# Substitutions in a minibinder against a bacterial HD/PDEase domain

The target was a bacterial HD/PDEase domain-containing protein.

Target sequence: MKNEIISLFPEIDQIKDEDLKKKVICVWEEAITQGGWMVKDLDKIPFTLLIPDCKTNLIEHTRAVTHTAMEAAKVILKFYKEQVTIDLDLLLAGGILHDVGKLLEYAPVEGKITKSRRGRLIRHPFSGASLAYKHGLPDEVIHMIATHAREGDGGFRSVEAVIIHYADYINFESLGGKV

Starting binder sequence: GYERAEEAFDAFLALRGELLAAIEALAGDDEALSEYAFRKQMAYLEENAPPDEYREFSRRLREAKSVEEVFEVLQALAVRVLANYQRELEKALQ

Co-folded model of the target and the binder:
Amino acid sequence: MKNEIISLFPEIDQIKDEDLKKKVICVWEEAITQGGWMVKDLDKIPFTLLIPDCKTNLIEHTRAVTHTAMEAAKVILKFYKEQVTIDLDLLLAGGILHDVGKLLEYAPVEGKITKSRRGRLIRHPFSGASLAYKHGLPDEVIHMIATHAREGDGGFRSVEAVIIHYADYINFESLGGKV
Amino acid sequence: GYERAEEAFDAFLALRGELLAAIEALAGDDEALSEYAFRKQMAYLEENAPPDEYREFSRRLREAKSVEEVFEVLQALAVRVLANYQRELEKALQ
């Protein structure tokens, strides 16, 4: 399963810290197993149920948010490097993991993907953060996952968490999402 | 401060993991799931909540009439725990 996950998210290989890389893979492996998914079917999962007939899948969205975040980080560091520190390994991990809880939040029902029972009871920022915590991800990554959606609104976000939050919303709103 | 808020947040994430497993393990038994979630949330509150939050959330848990309502209380608690953690983290970084 490890090599299949790296094939879905080539950005995993950009993480320089080997321990962090392994933990990111372990979280995806557990989400896939716990959610009852086959790796071959992950590209059939819409990244959101909030856009009718959504054409973008969870894999595409996760990668797009990660790339958006990395490009935004480059610009921020170019102009503000004396004022701002960004850990690019942590940012990569946060981007790759931010929506992993959707594997617990969604399930196939009669050939259509909709909210699972877990998803009706627990939202993915907390499911994903819980998985990351279980696998010993750094607090900074857990923070990015927990705060990336509306649950973090009105509260403090680290620089990396701000970048992930807005990279996610840029992609979501560009595809017709409403916040 | 921050150490206490972080500990409460970590404990809440652990509770989330236990409840996710229980939802699967007790599929089809809403009464058992409701009782389990109630007990785990009460234990969480006893260990981690300041007195005003304990009173607020324990009352809401006792008033819940369904497994959905128990988890609605959990969701409200999650937002409160996250907000406390966010606030204390901001203070610690200043």

All structures and outcomes were computed rather than measured, with each effect judged by comparing predicted interfaces.

## Helix 1 opposite target D139

Round 1 tested D10H in binder helix 1, where the aspartate rested on target Y133, close to the likewise negative D139. According to the structural model, the substitution increased binding, and it entered the running best. H10 kept the Y133 contact and hydrogen-bonded to D139, while binder F9 and L74 gained contacts with target I122's neighbourhood and beyond: F9 with I142, and L74 with I122 itself. Exchanging charge repulsion for a hydrogen bond probably explained the gain.

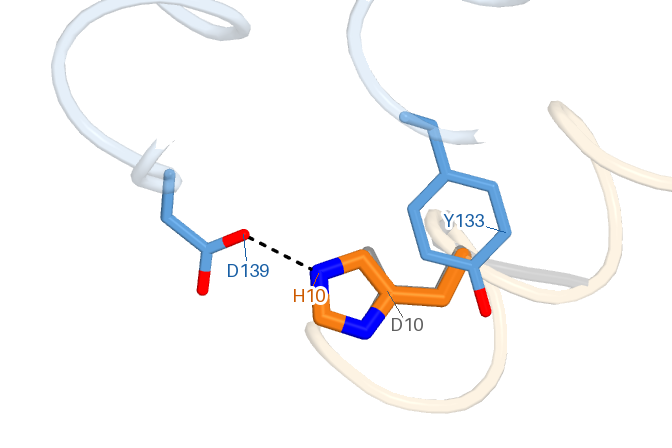
D10H beside target Y133 and D139, with the old side chain gray, the new one orange and target residues blue. These views use one predicted model apiece and draw its polar contacts as dashes; the text goes by what most predictions agree on, which may be fewer bonds.

Round 2 introduced E6R, one helical turn away, where the glutamate also lay near target D139. As we read the prediction, this was a gain for binding, and it was carried forward with H10. R6 formed a salt bridge with D139, apparently turning a second repulsion into an attraction.

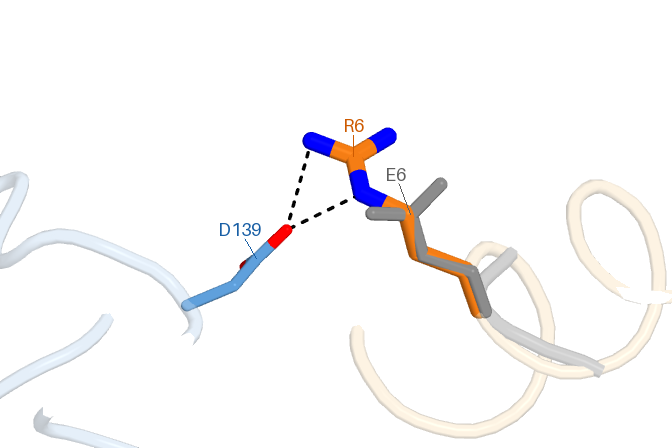
E6R shown with target D139.

## The packing faces of helices 1 and 4

Round 3 tested L20E, replacing a leucine that lay against target L104, R118, I122 and S127. What it produced was essentially unaltered predicted binding, so the running best stood. E20 gave up L104 and R118 but hydrogen-bonded to S127. Binder I23 gained a backbone hydrogen bond to target R117, and binder L74 lost target I122. The new polar bonds may have offset the lost packing.

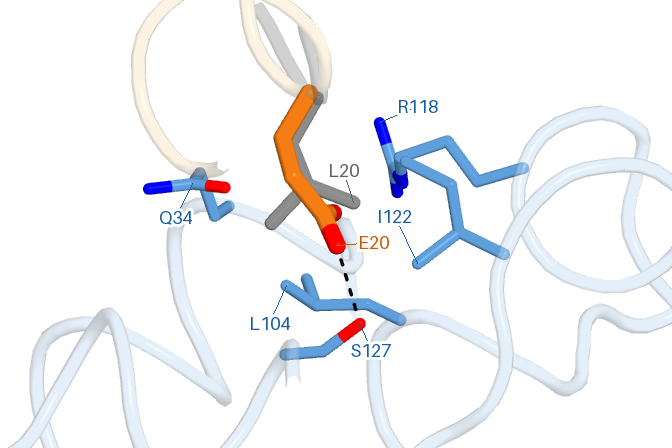
L20E among target Q34, L104, R118, I122 and S127.

Round 4 made F9Q, at a phenylalanine that touched target I142. Edited this way, the binder was expected to bind far less strongly, and F9 was retained. Q9 found no stable contact with the target, and the binder adopted a different pose. The hydrophobic ring probably helped seat helix 1 in a way that a flexible, polar side chain could not.

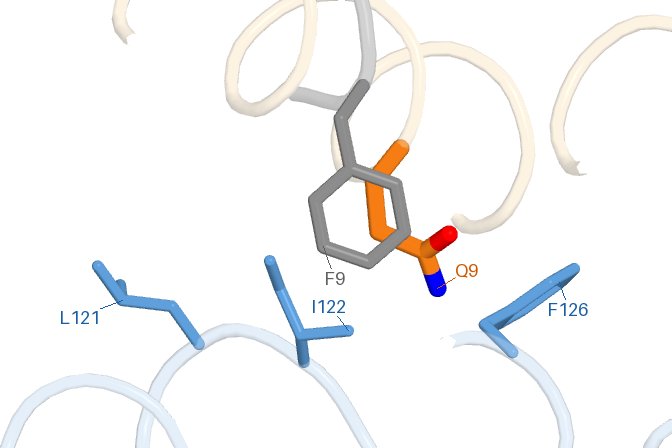
F9Q with target L121, I122 and F126, the previous binder superimposed on the new pose.

Round 5 combined I23Y and Q86I. I23 had contacted target R117, R118, L121 and I122; Q86, in helix 4, had touched target T147, G155 and F156 and hydrogen-bonded to the backbone of G152 and F156. In the model, the pair greatly decreased binding, and it was dropped. The binder could not be placed reliably, leaving no contacts to interpret. A bulky tyrosine or a β-branched isoleucine might have fitted poorly, but their effects were not separated.

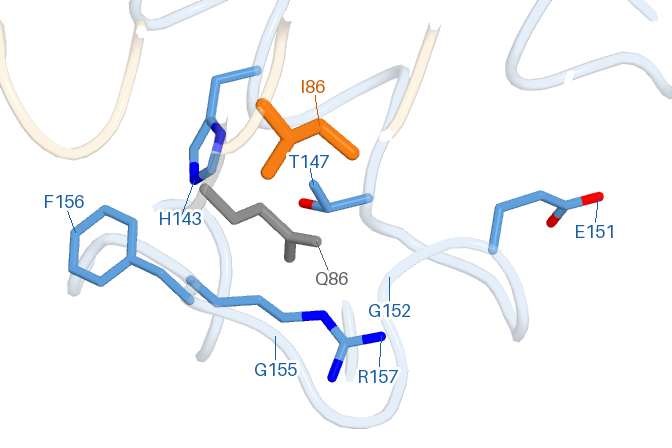
Q86I with target residues including T147, G152, G155 and F156.

Round 6 paired F71M and E90V in helix 4, where F71 leaned on target L121 and I122, and E90 on target F156. We read the computed result as a loss for binding, and neither was kept. M71 and V90 touched the same partners as before, so the contacts did not explain the loss or assign it to either substitution.

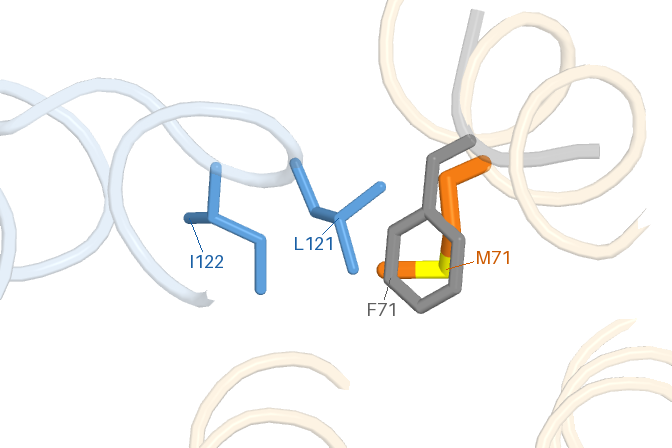
F71M beside target L121 and I122.

Round 7 joined R16V in helix 1 with A78G in helix 4. R16 had lain against target I122 and F126, and A78 against F126. What the pair produced was tighter predicted binding, and both joined R6 and H10 in the running best. V16 kept the arginine's partners and added target S130, whereas G78 only grazed F126. Binder F12 gained contact with F126 as binder L82 lost it, and binder V79 reached target E151. Smaller, uncharged residues may have let the helices settle differently around the F126 ring, though neither substitution could be credited alone.

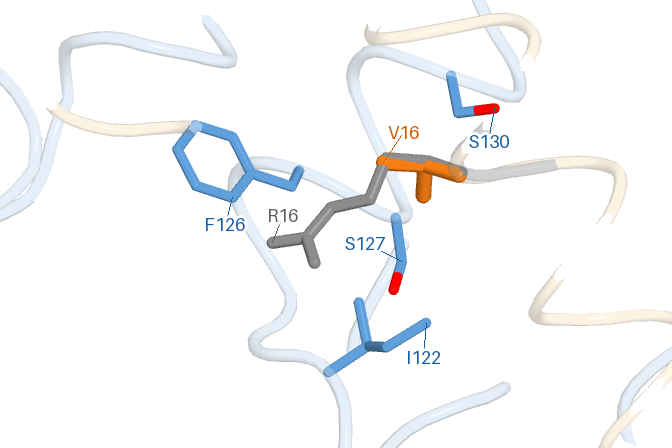
R16V among target I122, F126, S127 and S130.

## Around target R118

Round 8 tested E24D, shortening a glutamate that both rested against target R118 and formed a salt bridge with it. With this change, the binder was predicted to bind about as strongly, and E24 stayed. D24 preserved the salt bridge without the packing, which suggested that the extra methylene contributed little.

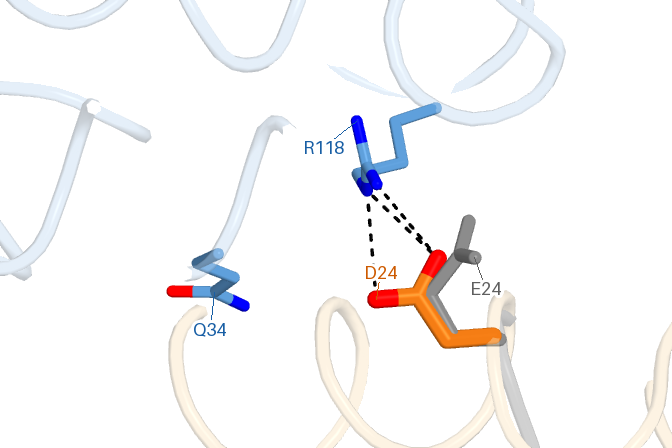
E24D with target Q34 and R118.

Round 9 combined L20Y and E90Y, at the leucine contacting target L104, R118, I122 and S127 and the glutamate contacting target F156. According to the model, binding was largely unaffected, and neither was adopted. Y20 exchanged S127 for target Q34 and hydrogen-bonded to R118 and the L104 backbone, while Y90 remained on F156. Binder V67 reached target L121, and binder E68 formed a salt bridge with target R117, but binder I23 and E24 lost their packing against R117 and R118, respectively. These gains and losses may have cancelled.

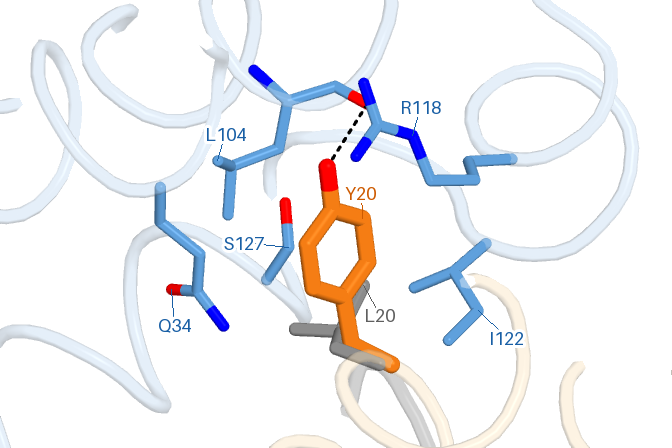
L20Y among target Q34, L104, R118, I122 and S127.

## The binder's N-terminus and the target's F156 loop

Round 10 made Y2H, where the tyrosine only brushed target D139. By our reading of the prediction, this was of little consequence for binding, and Y2 remained. H2 had no persistent target contact, consistent with a peripheral position.

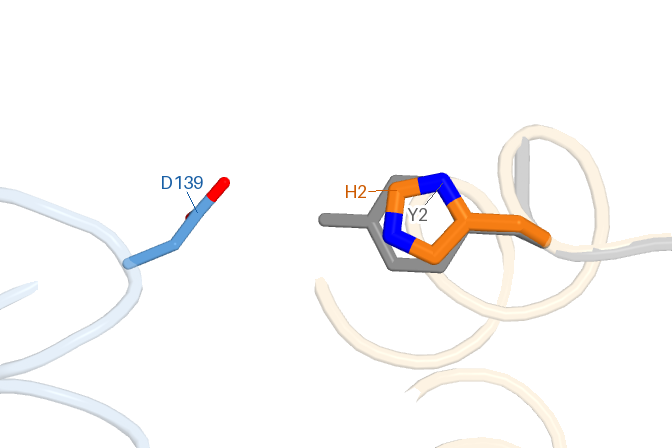
Y2H shown with target D139.

Round 11 tested Q86L, replacing the glutamine that touched target T147, G155 and F156 and hydrogen-bonded to the G152 and F156 backbone. The result was practically unaltered predicted binding, and Q86 was kept. L86 retained only T147 and G155. Binder F9, V79 and L89 also lost contact with target A146, E151 and H143, respectively. The glutamine's hydrogen bonds therefore seemed dispensable here, perhaps because they did little more than replace bonds to water.

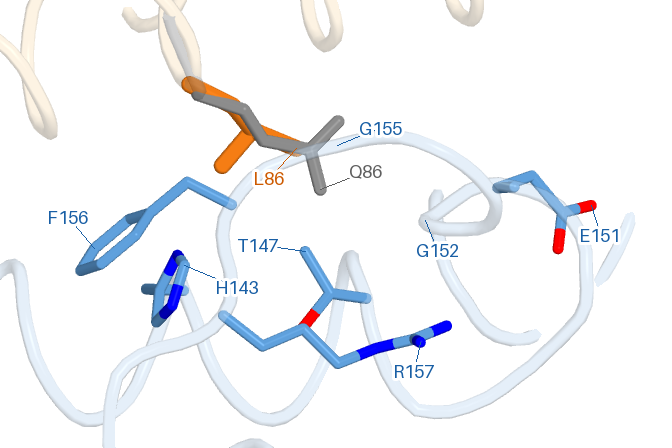
Q86L with target residues including H143, T147, E151, G152, G155 and F156.

## Along the target helix bearing R117, R118 and L121

Round 12 introduced I23V, trimming a side chain that met target R117, R118, L121 and I122. So edited, the binder was expected to bind about as strongly, and the running best was unchanged. V23 held the first three partners, but both it and binder V16 lost I122. A smaller aliphatic residue apparently covered enough of this surface.

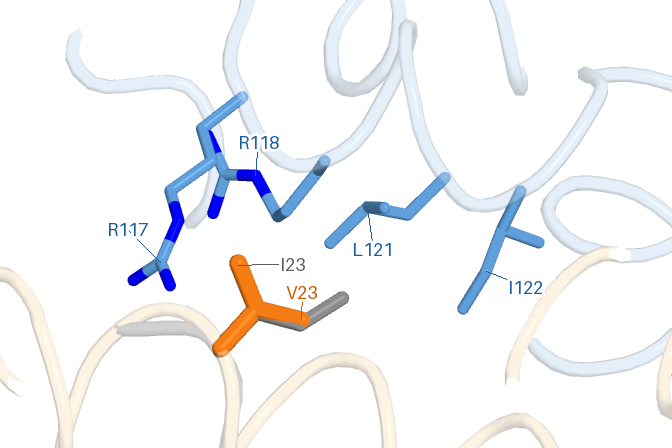
I23V among target R117, R118, L121 and I122.

Round 13 tested E24M, at the glutamate paired with target R118. In the structural model, the substitution left binding much as it was, and it was not carried forward. M24 lay against R118 without a salt bridge, implying that the charge pair offered little net advantage over nonpolar contact.

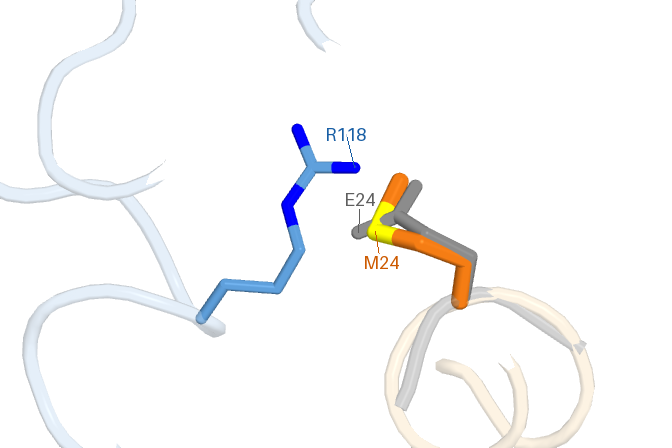
E24M beside target R118.

Round 14 made V67S in helix 4, where the valine had only marginal contact with target L121. We took the computed outcome as neutral for binding, and V67 stayed. S67 skimmed target R117 and L121, probably too lightly for its polarity to matter.

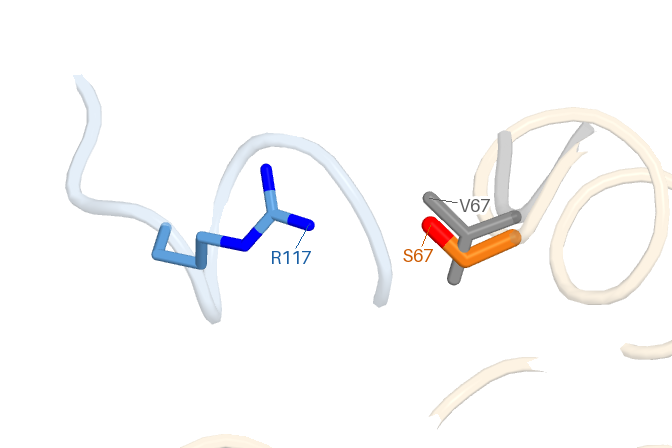
V67S shown with target R117.

Round 15 tested E24Q, placing an amide where the carboxylate had met target R118. What this yielded was about the same predicted affinity, so E24 was retained. Q24 hydrogen-bonded to R118, which plausibly stood in for the salt bridge and packing.

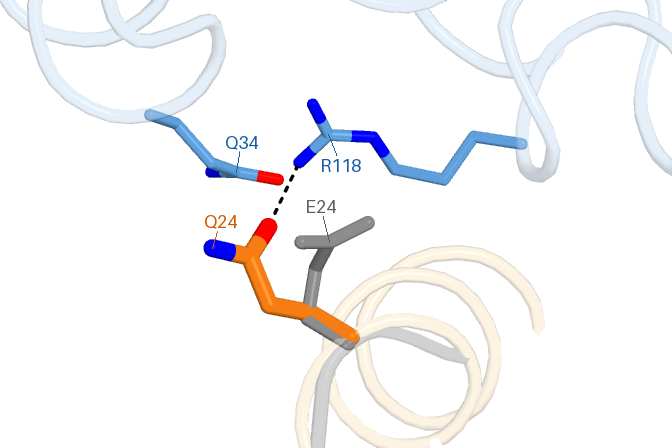
E24Q with target Q34 and R118.

Round 16 made E24N, replacing the same partner of target R118 with a shorter amide. Given this substitution, the binder was predicted to bind roughly as strongly, and the running best stood. N24 also hydrogen-bonded to R118. Every residue tried here kept some contact with that arginine, and neither charge nor exact length appeared decisive.

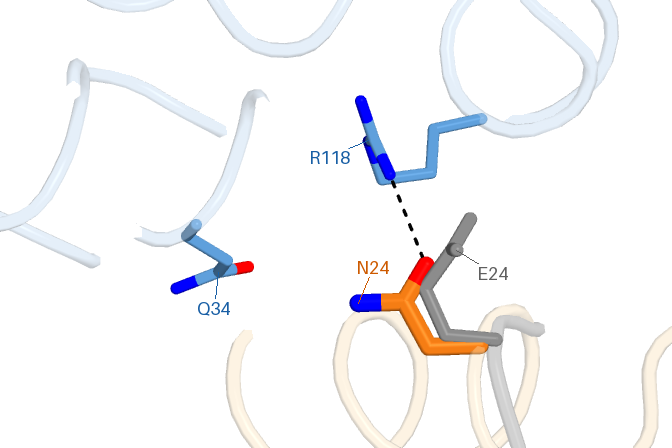
E24N with target Q34 and R118.

## The interface as a whole

The best design overall carried E6R, D10H, R16V and A78G. Its interface was modelled with confidence, and its predicted binding was far better than that of the starting binder.

Final binder sequence: GYERAREAFHAFLALVGELLAAIEALAGDDEALSEYAFRKQMAYLEENAPPDEYREFSRRLREAKSVEEVFEVLQALGVRVLANYQRELEKALQ

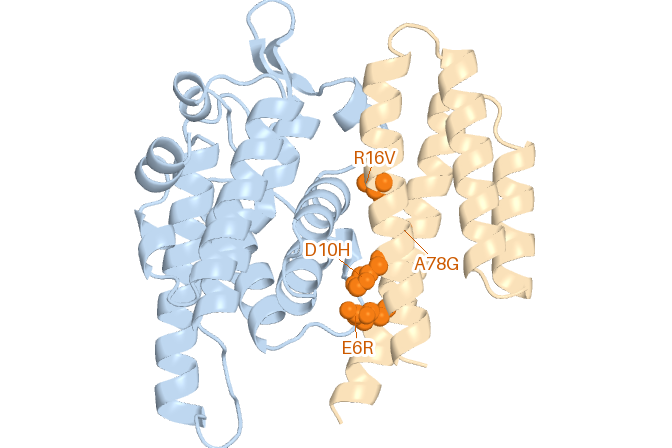
The final complex, with the target pale blue, the binder pale orange and side chains that differ from the start as orange spheres.

The predictions favored a binder that met target D139 with a positive charge at position 6 and a hydrogen-bonding histidine at 10, and that kept phenylalanine at 9 against target I142 and A146. A largely hydrophobic face, including binder F12, L13, V16, L20, I23, F71 and L74, covered the target from R117 to Y133. Near target F126, valine at 16 and glycine at 78 were favored as a pair. Binder L82, Q86, L89, E90 and L93 extended the interface over target T147 and F156.

Binder positions 2, 20, 24 and 67 tolerated the alternatives tried, as 23 did valine and 86 did leucine, all without predicted gain. The predictions disfavored acidic residues at 6 and 10, polar glutamine at 9, and two combinations whose individual effects remained unresolved: I23Y with Q86I, and F71M with E90V.